# A helical minibinder against an avidin family protein

The binder covers a target surface built from β-strands and their connecting loops, where tryptophans and tyrosines lie alongside polar residues and a patch of arginines. The target is an avidin family protein from Alphaproteobacteria, possibly a single domain of it, and the binder has 94 residues.

Target sequence: MSLIAAILVLAQAGHPVTAGSAWENQSGSVLHIDEVRENGHFHGRYVNNAEGYPCSGVEYRVVGDVFDPLIQFSVVWRSEEETCHSVTGWTGQIEGGRLVTEWRLVRWRDGTVSDFTGESVFERRADGHAE

Starting binder sequence: GPGSPEYQEYRAKFIEAAAELEKAASEEFKYNADAMAFLVARVDQAFDAIDEGDKEKLEELYDYFEDYLKEKLPGYSEESERFLSLLKELIELA

Predicted complex (target, then binder):
């Protein structure tokens, strides 16, 4: 491995959004990072673990990108158990052990698009559980 | 059923009530994207059941919303009550 290649690999691994890491938001839902490519593209799973909400434990696929210190990712709310014609995107930044993001949800129904916005802060789980 | 002019009038009112409920929910769920996504999914299921005239599914969704809105949107009782009332009328006309 060349010195240049070693430097680039270390630079990519220098941010905390790494394969196997898990990030919990204020509501207890968890973004699980399954794979992060050298170009910063990642995929994983978004799991609703909030108590008192329906569909606890339902997994949704996530794709996103890290361009340190920036991050974006999205969920299409389609699953075998619960499907809505909607998508959510998060954009924001990595601040230490936190992802500080704004989200936008868009929903299609009968020719009409509704949208809603908000904020989410995800905190890196201390021991990196995926589950 | 769905071929009834009265049913379609209540559906039109339900569209407005659903939008008001979703707006209220978006304020409550500003920091909870999941809750918002799951609410709109359930509202969409209600519209599907309304359009199909599926009384059994509508009754199931009514029970779900009655419990859910009381627990998650207690500060928005006016919006919740209007939503539930119109859903109940649609059930009776289905």
């Amino acid at each position: 491995m060349s010195l240049i290649a070693a430097i680039l690999v270390l630079a990519q691994a220098g941010h905390p959004v790494t394969a196997g890491s898990a990030w919990e938001n204020q509501s207890g839902s968890v973004l699980h990072i399954d794979e992060v490519r050298e170009n910063g593209h990642f995929h994983g799973r978004y799991v609703n673990n909030a108590e008192g909400y329906p569909c606890s434990g339902v997994e949704y696929r996530v794709v996103g990108d890290v361009f340190d210190p920036l991050i974006q990712f999205s969920v299409v709310w389609r699953s075998e158990e619960e499907t809505c014609h909607s998508v959510t995107g998060w954009t924001g930044q990595i601040e230490g052990g936190r992802l500080v993001t704004e989200w936008r949800l868009v929903r299609w129904r009968d020719g009409t698009v509704s949208d809603f916005t908000g904020e989410s802060v995800f905190e890196r789980r201390a021991d990196g559980h995926a589950e | 059923g769905p071929g009834s002019p009265e049913y379609q009038e209540y559906r039109a009112k339900f569209i407005e009530a659903a939008a008001e409920l979703e707006k209220a929910a978006s304020e409550e769920f500003k920091y909870n994207a999941d809750a918002m996504a799951f609410l709109v999914a359930r509202v969409d299921q209600a519209f599907d059941a309304i359009d199909e005239g599926d009384k059994e599914k509508l009754e199931e969704l009514y029970d779900y919303f009655e419990d859910y809105l009381k627990e998650k949107l207690p500060g928005y009782s006016e919006e919740s009550e209007r939503f539930l009332s119109l859903l109940k009328e649609l059930i009776e006309l289905a």

None of these binders has been made or assayed; structures and binding effects alike are computed. Each candidate carries substitutions in the binder and is compared with the reference, the best design up to that point.

## The central helix and its neighbours

The E22D/K30I/A35G/F38I candidate is predicted to associate far less readily than the starting design. It yields no reliable pose, so the cause cannot be localized. The substitutions shorten the acid paired with target R107, alter a loop residue whose backbone bonds to target W103 and E119, and trim central-helix side chains resting on target Y53 and W77.

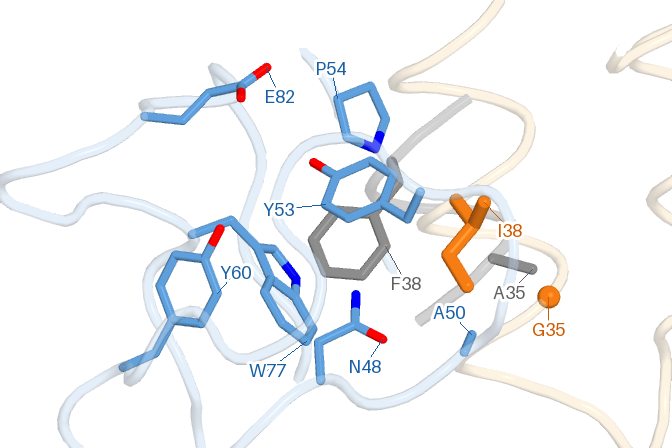
F38I and A35G near target N48, Y53, Y60 and W77, with old side chains gray, new ones orange and target residues blue. Each close-up shows one of several predicted models, with close polar atoms joined by dashes; some don't hold up in repeat predictions, and the text doesn't count them.

For predicted binding, N32K/F38G/V40I is strongly detrimental. In the reference, binder N32 hydrogen-bonds to target S27, F38 lies against target N48, Y60 and W77, and V40 meets target R107 and F116. The candidate cannot be placed with confidence, leaving the individual effects unresolved.

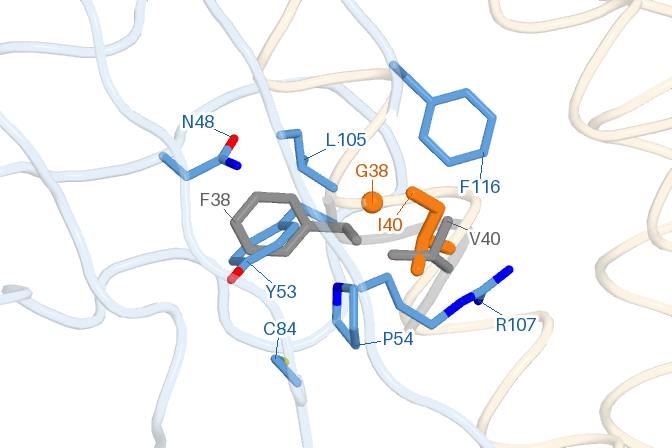
V40I and F38G near target N48, Y53, R107 and F116.

In silico, affinity declines with M36A. The methionine in the central helix spans target W103 and F116, whereas alanine reaches only W103. A long, flexible nonpolar chain probably fills the space between these rings better.

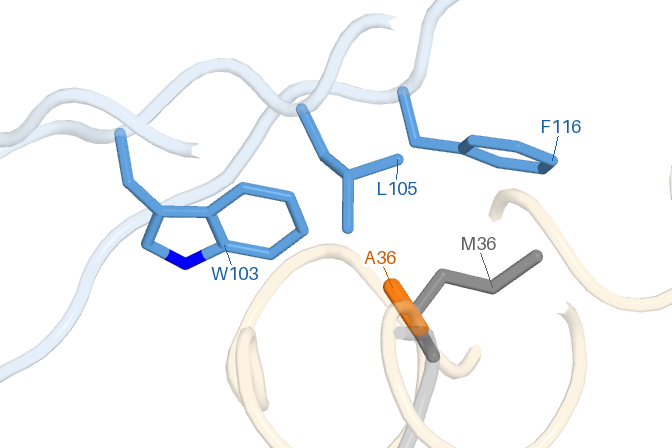
M36A beside target W103, L105 and F116.

The K72E candidate is expected to bind about as readily as the reference, and is not retained. The lysine, on the third helix, leans against target Y53, while glutamate makes no lasting contact. This peripheral interaction appears dispensable.

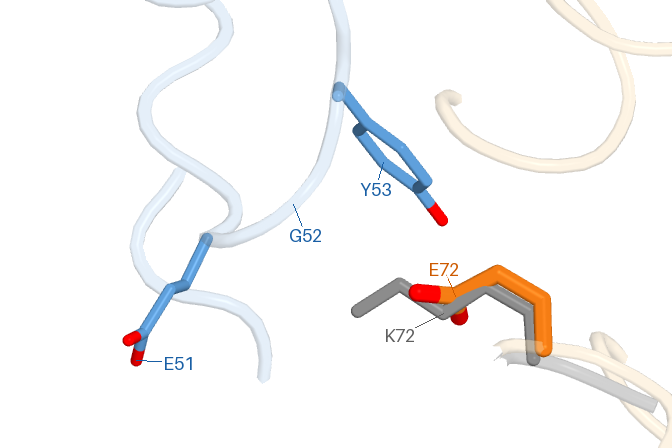
K72E beside target E51, G52 and Y53.

For modelled binding, E22I is highly unfavorable. This first-helix glutamate forms a salt bridge with target R107 and rests on target F116; with isoleucine, no dependable pose emerges. Since nothing else changes, the lost charge pairing is a likely cause.

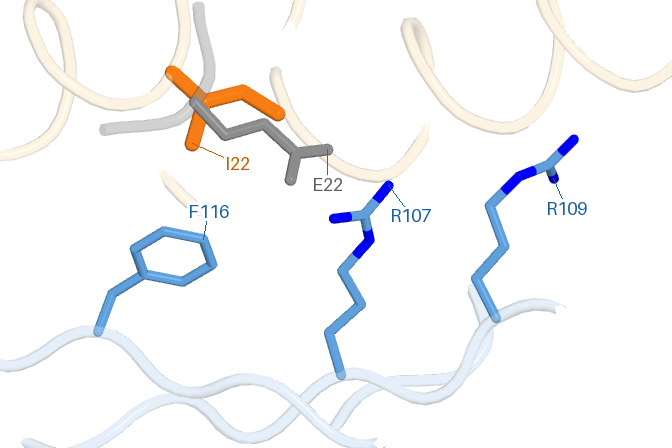
E22I beside target R107, R109 and F116.

Computed affinity falls steeply with F29E/K30F/R42P/Y68L, and the binder's placement becomes uncertain. Among other changes, the candidate removes the salt bridge from binder R42 to target E82 and the ring of binder Y68 from target Y53 and P54. Proline may also distort the middle of the central helix.

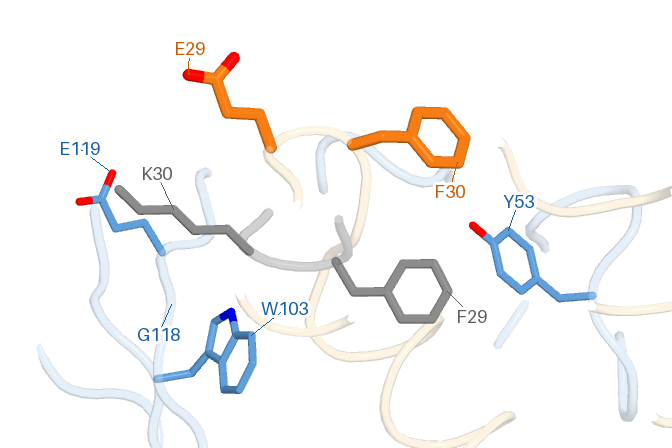
K30F and F29E, overlaid on the earlier design's pose, near target Y53, W103 and E119.

The A41G/F47T candidate is predicted to associate as readily as the reference, which stays unchanged. Glycine gives up alanine's contact with target E82 and only grazes target C84, while threonine still meets target R109. An aromatic ring thus seems unnecessary at binder position 47.

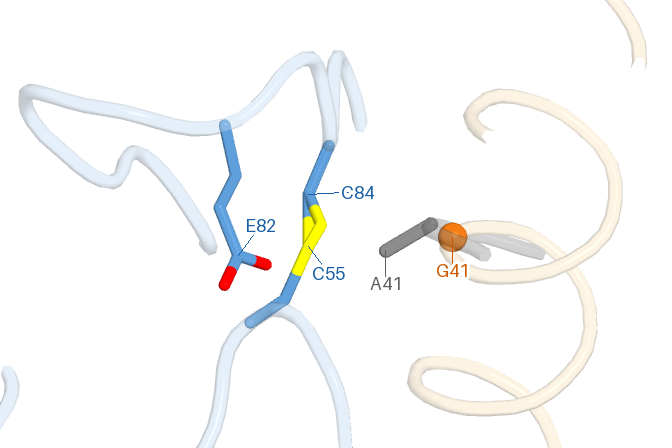
A41G beside target C55, E82 and C84.

## The binder loop and the aromatic pocket

For predicted binding, F29I/D34A/A41L is severely detrimental. Binder F29 originally brushes target Y53 and W103, D34 hydrogen-bonds to target S29 and Y46, and A41 sits against target E82 and C84. Leucine might crowd that last site, but without a credible pose this is conjecture.

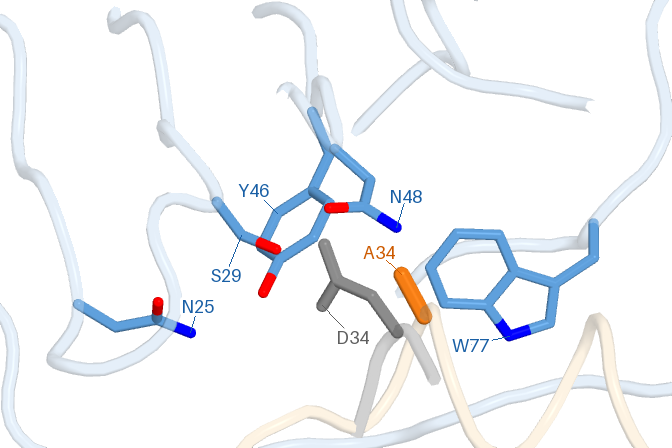
D34A among target N25, S29, Y46, N48 and W77.

In silico, Y31D/D34A improves affinity, and becomes the reference. Binder position 31 trades contact with target E119 for a backbone hydrogen bond to target S27. At position 34, alanine forfeits the aspartate's hydrogen bonds and nestles against target N48 and W77, perhaps avoiding the cost of burying a charge there. Neither substitution is isolated, but D34A alone is unlikely to explain the preceding candidate's decline.

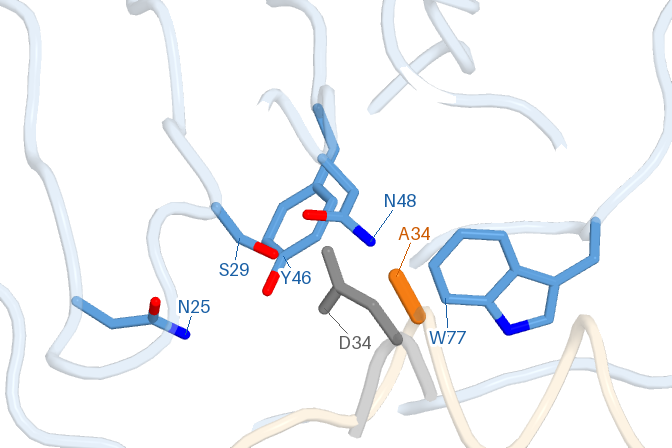
D34A with target S29, Y46, N48 and W77.

The S26M/A34D/A35S/M36K candidate is expected to associate much less readily, and has no well-defined pose. It restores the acid at binder position 34 and puts a lysine where methionine touches target W103, L105 and F116. Charges plausibly suit these aromatic surroundings poorly, although the changes beside target F116 and Y53, at binder positions 26 and 35, may contribute.

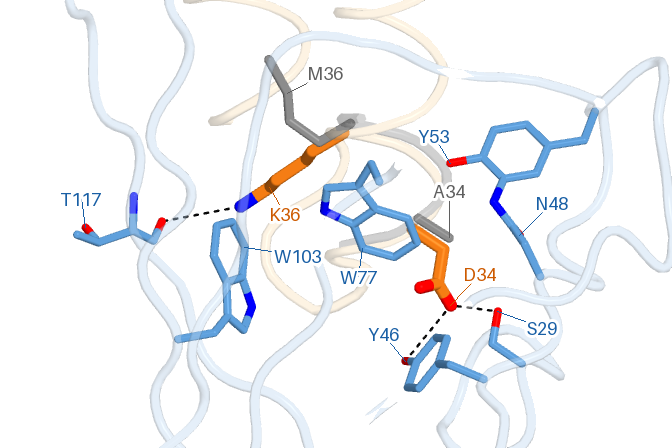
A34D and M36K near target Y46, N48, W77 and W103.

For modelled binding, V40L is beneficial, and is carried forward. Valine contacts target C84 and R107; leucine reaches target L105, R107 and F116, and binder D44 gains a salt bridge with R107. The longer side chain probably covers this nonpolar patch more fully.

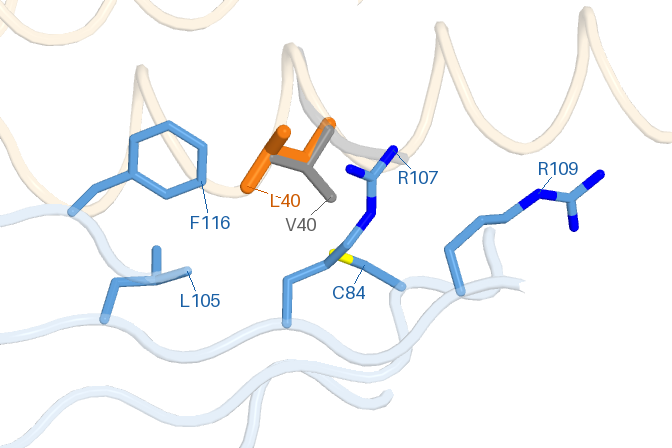
V40L among target C84, L105, R107 and F116.

Computed affinity rises with N32D/A33P/F38G/A41S, the new reference. Binder D32 hydrogen-bonds to target N25, S29 and Y46, recovering partners once held by D34. Proline, well suited to the start of a helix, extends alanine's contacts with target W90 and W103 to W77 and T88. Binder S41 hydrogen-bonds to target E82 and the T83 backbone. Credit cannot be divided, but losing the binder's F38 ring is tolerated in this setting.

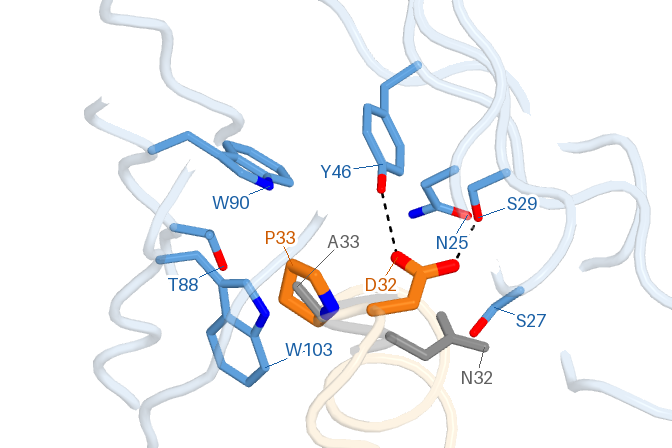
A33P and N32D near target N25, S29, Y46, W90 and W103.

The D31H/P33L/G38F candidate is predicted to bind far less readily. Leucine retains proline's partners and adds target L105, and the restored phenylalanine meets target Y53 and P54. However, binder position 31 shifts its backbone bond from target S120 to Q26 and S27, and binder D32 exchanges its bonds to target N25 and S29 for one to S27. A displaced loop may outweigh the added nonpolar contact.

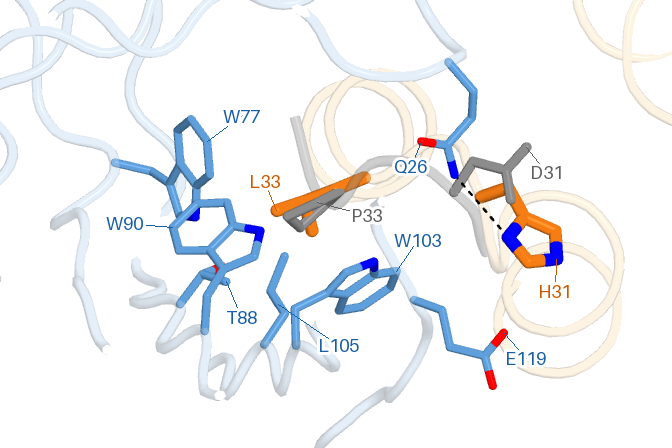
P33L and D31H near target Q26, W77, W90, W103 and E119.

For predicted binding, P33W/A34S/A37F is strongly detrimental. All the replaced residues are compact and lie against target W77. No trustworthy pose results, possibly because the new rings overfill the pocket.

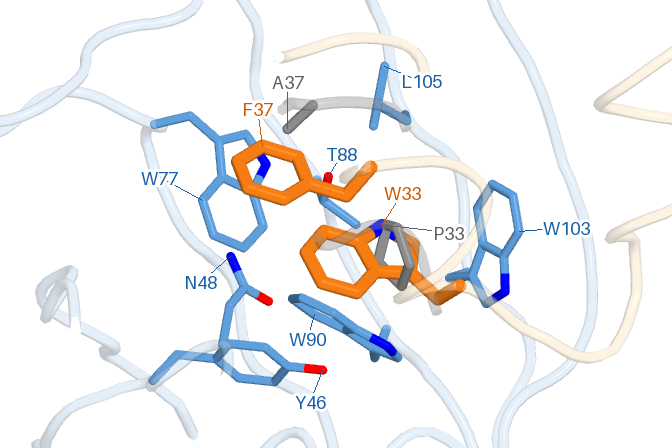
P33W and A37F near target W77, T88, W90 and W103.

## The flanks of the interface

In silico, affinity drops sharply with A34S/V43W/D44S/D51K. Serine at binder position 34 adds hydrogen bonds to target S29 and N48, but the tryptophan finds no steady partner. The salt bridges from binder D44 and D51 to target R107 and R109 disappear, as does that from binder R11 to target D110. Lost charge pairing is a plausible explanation.

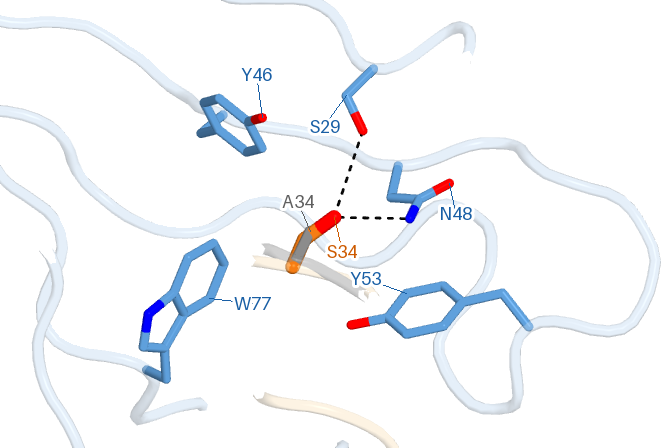
A34S among target S29, Y46, N48, Y53 and W77.

The V43I/Y64F/Y68F candidate is expected to associate more readily, and is retained. Isoleucine, like valine, only skims target R107. On the third helix, marginal tyrosine contacts become firmer ones, with binder F64 against target P54 and F68 against target Y53 and P54. Removing the hydroxyls may let the rings settle onto this loop, although no substitution is assessed alone.

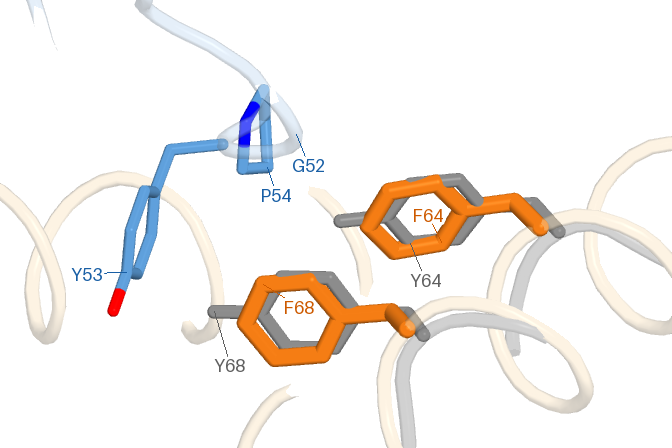
Y68F and Y64F beside target G52, Y53 and P54.

## The assembled interface

This last candidate is the best overall, with a confidently modelled interface and far better predicted binding than the start. It carries Y31D, N32D, A33P, D34A, F38G, V40L, A41S, V43I, Y64F and Y68F.

Final binder sequence: GPGSPEYQEYRAKFIEAAAELEKAASEEFKDDPAAMAGLLSRIDQAFDAIDEGDKEKLEELYDFFEDFLKEKLPGYSEESERFLSLLKELIELA

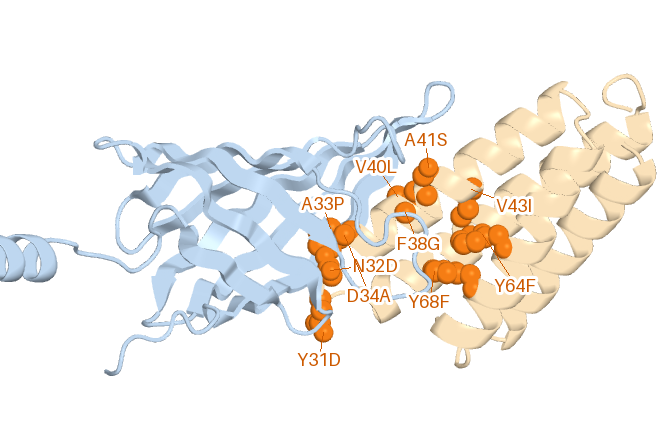
The final complex, with the target pale blue, the binder pale orange and side chains that differ from the start as orange spheres.

Single substitutions give the clearest guidance. The predictions favor glutamate at binder position 22, paired with target R107, and long nonpolar chains at 36 and 40, methionine and leucine, against target F116. Binder position 72 appears more permissive, as does 47.

On evidence from combined substitutions, they also favor compact residues at binder positions 33, 34 and 37 in the pocket around target W77, with aspartate at 32 bonding to target S29 and Y46. Around these, they favor serine at binder position 41 facing target E82, an acid at 44 facing target R107 and R109, and phenylalanines at 64 and 68 on the target's Y53–P54 loop. They argue against crowding the pocket, placing charges against its tryptophans, disturbing the binder loop's hydrogen bonds, or removing the acids that face the target's arginines.